A binder for this site on bacterial methylated-DNA--protein-cysteine methyltransferase has to cover an exposed helix on which hydrophobic side chains sit among charged ones, with a proline-containing loop nearby. The problem is to bury the greasy surface without leaving those charges short of water or a partner. The structures and effects described here were all computed, with each design judged at its predicted interface, and none was measured.

Target sequence: MKDIFSHIIKVSSQYSAHHTRLNAAYLDTPLGPMIAIADETALYLLEFMDRKAFEQKIIRFLQKTKSKLITEITKPIGSIREELINYFNGTLKNFKTPIHYLGSPFQQKVWQALTKISYGKTKSYLQLAETIGKPTAFRAVAQANSTNPLAIIVPCHRVINANGNLGGYAAGIIRKKWLLEHEAKI

Starting minibinder: MSEEERRRARENAEKMARVLRELVAEGEISAEDALAFAESYMETKPYSELFEEMRRLIEELRRLIRRQ

This is the structural model for those sequences.
Amino acid sequence: MKDIFSHIIKVSSQYSAHHTRLNAAYLDTPLGPMIAIADETALYLLEFMDRKAFEQKIIRFLQKTKSKLITEITKPIGSIREELINYFNGTLKNFKTPIHYLGSPFQQKVWQALTKISYGKTKSYLQLAETIGKPTAFRAVAQANSTNPLAIIVPCHRVINANGNLGGYAAGIIRKKWLLEHEAKI
Amino acid sequence: MSEEERRRARENAEKMARVLRELVAEGEISAEDALAFAESYMETKPYSELFEEMRRLIEELRRLIRRQ
Repeated sequence: MKDIFSHIIKVSSQYSAHHTRLNAAYLDTPLGPMIAIADETALYLLEFMDRKAFEQKIIRFLQKTKSKLITEITKPIGSIREELINYFNGTLKNFKTPIHYLGSPFQQKVWQALTKISYGKTKSYLQLAETIGKPTAFRAVAQANSTNPLAIIVPCHRVINANGNLGGYAAGIIRKKWLLEHEAKI
Repeated sequence: MSEEERRRARENAEKMARVLRELVAEGEISAEDALAFAESYMETKPYSELFEEMRRLIEELRRLIRRQ
């Protein structure tokens, strides 16, 4: 996974025509390696590096932000690194690292509503859709939930199907169950 | 090295093994997908030499897949 991280850093400097810089870090977690991407003030992306089409997703992100990646630690990178350690140790229940959302107004509304689901609690996709005032749009809410660029800190894992089924691909189901059981522990 | 880090890694791996076992038993994921995840976990995590429950799970999953 560190080889993939190094490759992403290298590729970012080859394709960017702009000198905008974002800070990236490799984060080892109990659920696998993650990449964090931030500017000086806020976190933009927090993602598992073994996700399907991971490299393609990062390249699209870099093209959209017109940025290259540097590996120097900044306040948001240091903050999310520390907060994830404490989250997995069971001592942190509320993240405070500032977030910068990159998405449509609808996506951002869904992601912001996710952050209001308390540690150890869950909602159905319908309940989440009702929370944002769009109860008939639960399929679109589920799609926006699946595009969450900020795993864990924006707690998309706290949304489940009404029948209790976790849904999604195997690695996502595994991590979701792990995170839910982690948060259910007192 | 840190004894606390090793203990935490063991505990996280034991929880992961339980999660994988439960998901397979409930039919939420296949034995093949669980095995692939567990093998990757052992390859990428520090202290994986200490993950006795994960090794047992991998053996169980391999037997289950062969039985088909």

In the starting model, the binder's first helix lay along the target's I173, I174, K177 and W178, and its second helix covered the target's A170, A171 and R175. Each candidate was compared with the parent sequence, meaning the best design up to that point.

The first candidate was L20Y/E22R. The binder's L20 had packed against target I174, while E22 formed a salt bridge with target K177 near the like-charged E181. The pair was predicted to impair binding severely, and no reliable pose emerged. A bulky phenol may have crowded I174, or the arginine may have repelled K177.

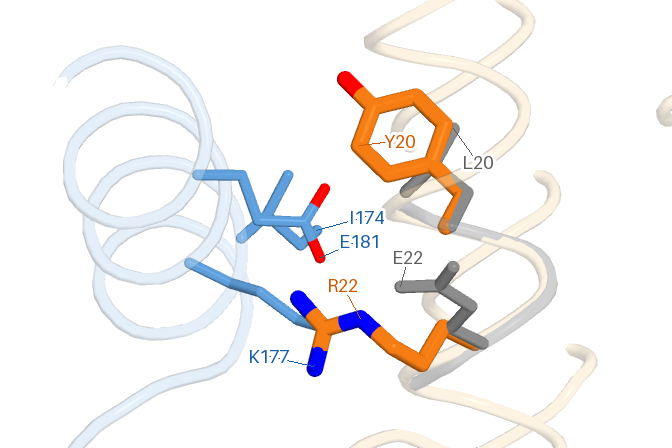
L20Y/E22R overlaid on the parent's pose near I174, K177 and E181, with old side chains gray, new ones orange and target residues blue. These views use one predicted model apiece and draw its polar contacts as dashes; only those that persist from model to model count as bonds in the text.

E22K/I29R reversed the same charge and replaced a loop isoleucine that rested on target A170, I173 and I174. The calculation strongly disfavored it. K22 found a salt bridge with target E181, but R29 only grazed the two isoleucines, and the binder's D33 and F37 lost touch with target A170 and A171. The new ion pair apparently could not make up for the loosened hydrophobic patch.

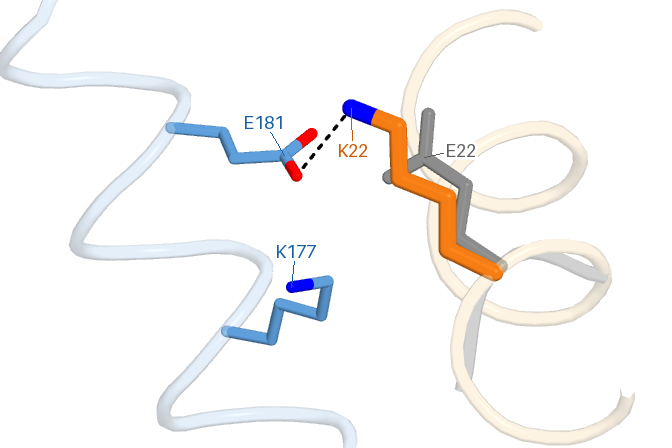
E22K beside target K177 and E181.

In N12R/K15I, the outgoing asparagine had touched target P30, and the lysine had lain on target W178, close to the positive K185. This candidate was predicted to improve binding and became the parent sequence. R12 packed against the target's P30, F88 and W178 and hydrogen-bonded to N89 and the F88 backbone, with a further backbone hydrogen bond to W178. I15 packed on W178 and K185 without the charge repulsion. Either substitution could explain the gain, which came despite lost polar contacts at the binder's E26, Y41 and K45.

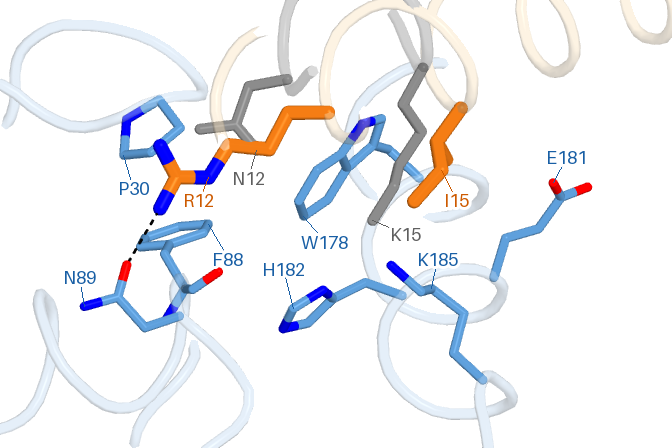
N12R/K15I among target P30, F88, N89, W178 and K185.

E22W exchanged the glutamate paired with target K177 for an indole. It underperformed in silico. The tryptophan still lay against the lysine but could not form a salt bridge, suggesting that the charge mattered more than added surface.

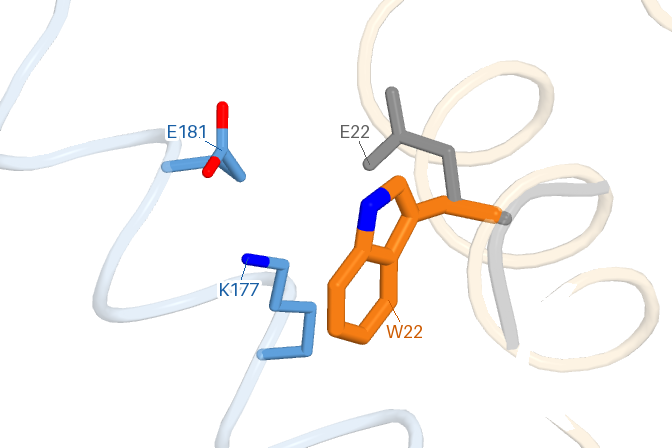
E22W near target K177 and E181.

M54L altered a residue in the binder's third helix that had no persistent contact with the target. The substitution was expected to help and was carried forward. L54 also stayed out of the interface, although the binder's K45 regained a hydrogen bond to the target's T29 backbone. Leucine may have adjusted the packing of the bundle, but the contacts offered no direct explanation.

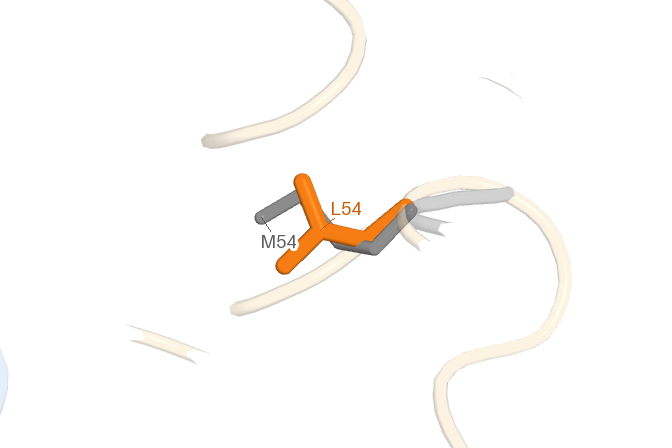
M54L, with no target residue close enough to be drawn.

R8H replaced an arginine that leaned on target N89. Predicted binding was essentially unchanged, so the parent sequence stayed. Histidine made the same contact, which implied that arginine's length and charge were dispensable there.

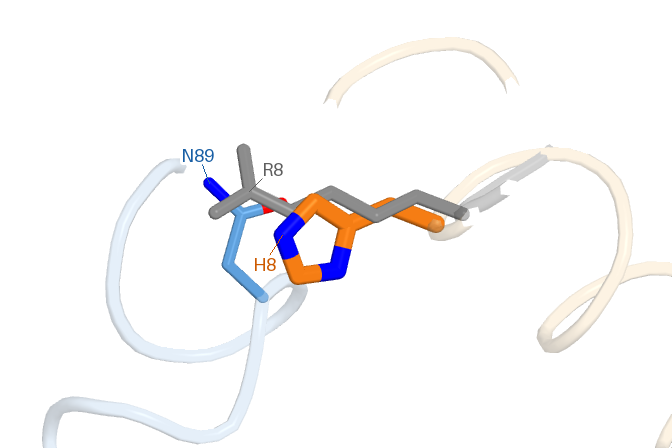
R8H next to target N89.

L23R/I29T changed the leucine covering target I173, I174 and K177 together with the neighboring loop isoleucine. The candidate was predicted to weaken binding drastically and could not be placed on the target with confidence. Both substitutions brought polar groups to the hydrophobic patch, and R23 would also have put a positive charge near K177, so either could have been responsible.

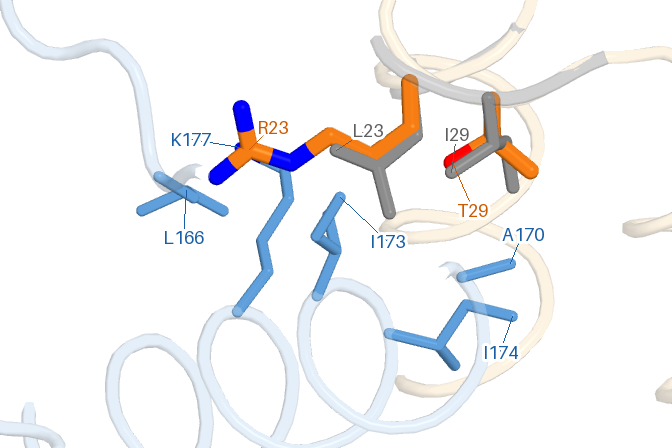
L23R/I29T overlaid on the parent's pose near target A170, I173, I174 and K177.

E22Y put a phenol in place of the partner of target K177. It was heavily disfavored by the calculation. The binder shifted, leaving Y22 against target K64, and the salt bridges from binder R18 to target E181 and from binder E11 to target K185 disappeared. Losing the glutamate may have helped unseat the helix, though why tyrosine fared worse than tryptophan was unclear.

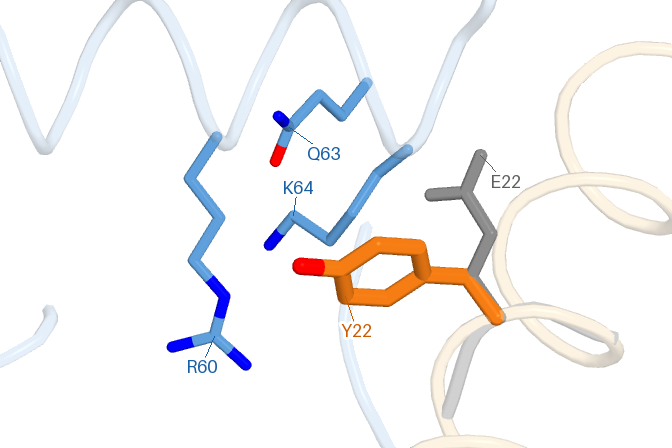
E22Y near target R60, Q63 and K64, with the earlier binder overlaid on the new pose.

V19L/K45R enlarged a valine nestled among target I174, K177, W178 and E181, and replaced a lysine touching target P30 and the T29 backbone. The pair was expected to hurt considerably. R45 kept the lysine's contacts and added a salt bridge with target D28, but L19 no longer reached I174, and binder R12 lost its backbone hydrogen bond to W178. Leucine's shape may have displaced the first helix, although neither substitution was tested alone.

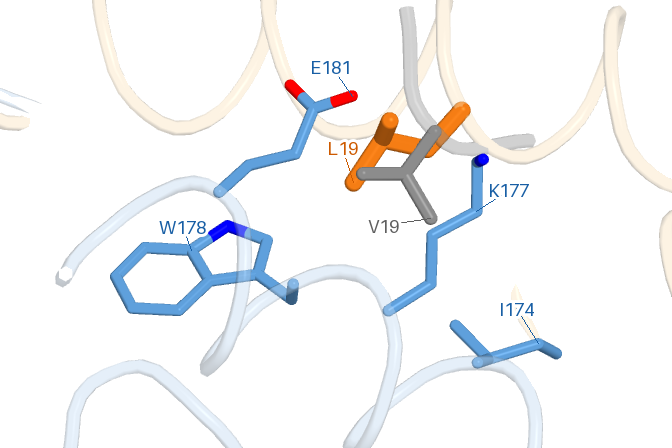
V19L among target I174, K177, W178 and E181.

R18V/E22Q neutralized the binder residues paired with target E181 and K177, respectively. It underperformed by a wide margin in silico. V18 made no lasting contact, and Q22 merely brushed K177 and E181. Removing both salt bridges probably cost more than was gained by relieving the repulsion between binder E22 and target E181.

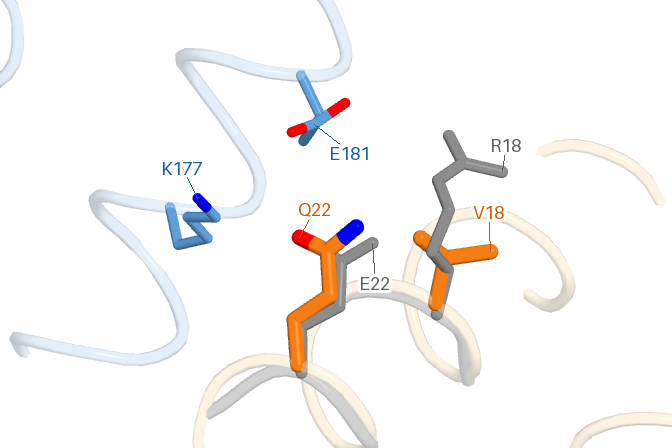
R18V/E22Q opposite target K177 and E181.

R8H/K45N revisited the arginine beside target N89 and shortened the lysine lying along target T29 and P30. This combination was predicted to strengthen binding and became the parent sequence. H8 still touched N89, while N45 packed on P30 and hydrogen-bonded to its backbone; binder I15 also gained contact with target H182. Because R8H alone had been neutral, K45N was the likelier source of the gain, perhaps because a short amide fitted the loop with less flexibility to lose.

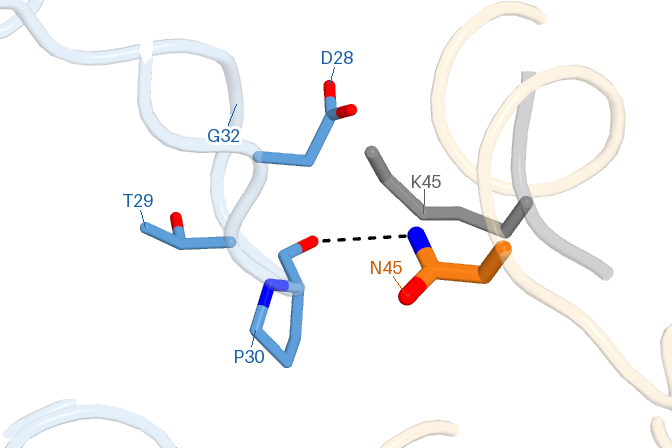
K45N beside target D28, T29 and P30.

R12I/D33E replaced the arginine hydrogen-bonded to target F88 and N89 and lengthened an aspartate resting on target A170. A large loss of binding was predicted. I12 preserved the packing on P30, F88 and W178 but lost the hydrogen bonds to F88 and N89, and E33 had no stable partner. Binder N45 also lost its hydrogen bond to P30. This suggested that packing alone could not replace the guanidinium, though D33E may have shared the blame.

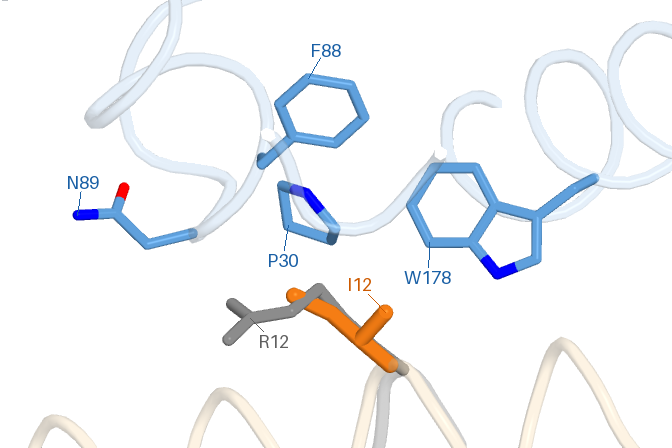
R12I among target P30, F88, N89 and W178.

V19I added a methyl group to the valine, which in this parent touched target K177, W178 and E181. The calculation showed no appreciable difference, and valine was retained. I19 kept those contacts and reached I174 as well, so the position seemed to tolerate a larger β-branched residue without rewarding it.

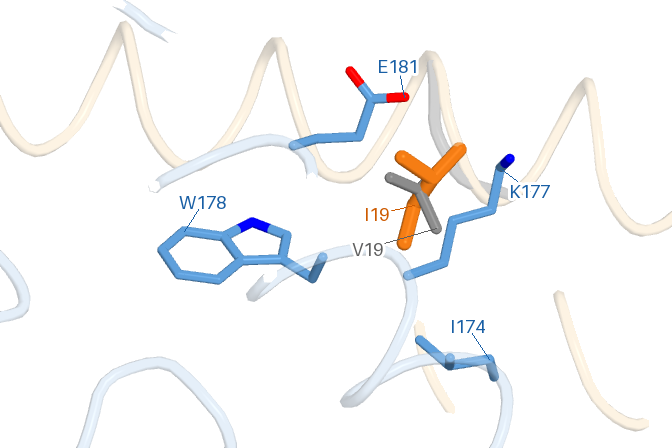
V19I among target I174, K177, W178 and E181.

H8S/N45V altered the binder's contacts with target N89 and P30. The candidate was expected to hurt. Both new side chains made only glancing contact, and binder I15 slipped off target H182. Serine was probably too short, and valine's side chain could not supply asparagine's hydrogen bond, but their separate costs were unresolved.

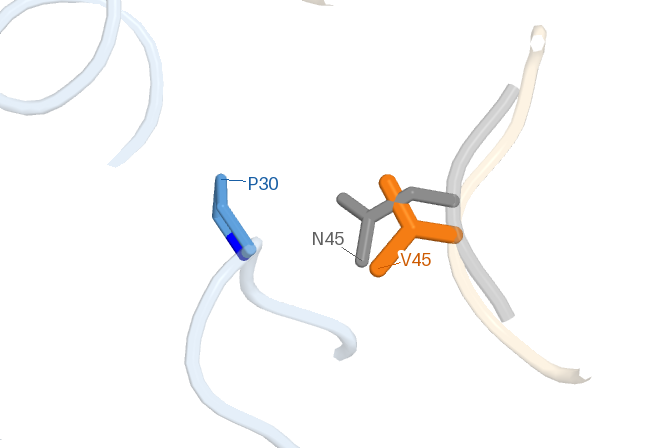
N45V next to target P30.

F37Y added a hydroxyl to the ring packed against target A171, I174 and R175. It was predicted to impair binding profoundly, and no dependable pose was found. The ring probably occupied a snug space where a hydroxyl would either clash or be buried without a partner.

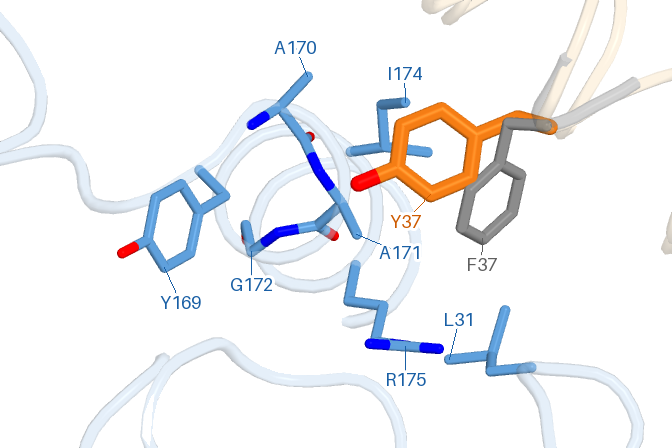
F37Y overlaid on the parent's pose near target L31, A171, I174 and R175.

The best design overall carried R8H/N12R/K15I/K45N/M54L. It was predicted to bind far better than the starting minibinder, with a confidently modelled interface.

Final sequence: MSEEERRHARERAEIMARVLRELVAEGEISAEDALAFAESYMETNPYSELFEELRRLIEELRRLIRRQ

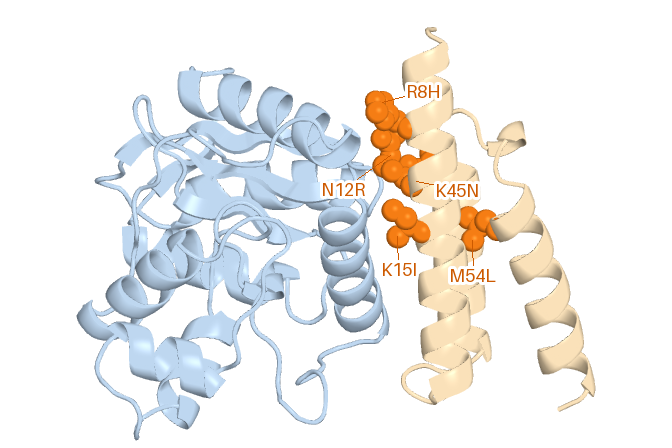
The final complex, with the target pale blue, the binder pale orange and side chains that differ from the start shown as orange spheres.

For this target, the predictions favored a close-fitting hydrophobic cover over A170, I173, I174 and W178, supplied by the binder's I15, M16, L20, L23, I29 and F37, with valine or isoleucine at 19. Alongside it, they favored binder R18 and E22 as complementary charges for target E181 and K177. They also favored an arginine at binder position 12 to reach target F88 and N89, and an asparagine at 45 for the target's P30 backbone. Binder position 8 accepted arginine or histidine, and leucine was preferred at 54, away from the interface. The changes to avoid were polar or charged groups in the hydrophobic cover, even a single hydroxyl on F37, and replacement of E22, which was disfavored in every candidate that included it. Several of these preferences rested on paired substitutions and were correspondingly less certain.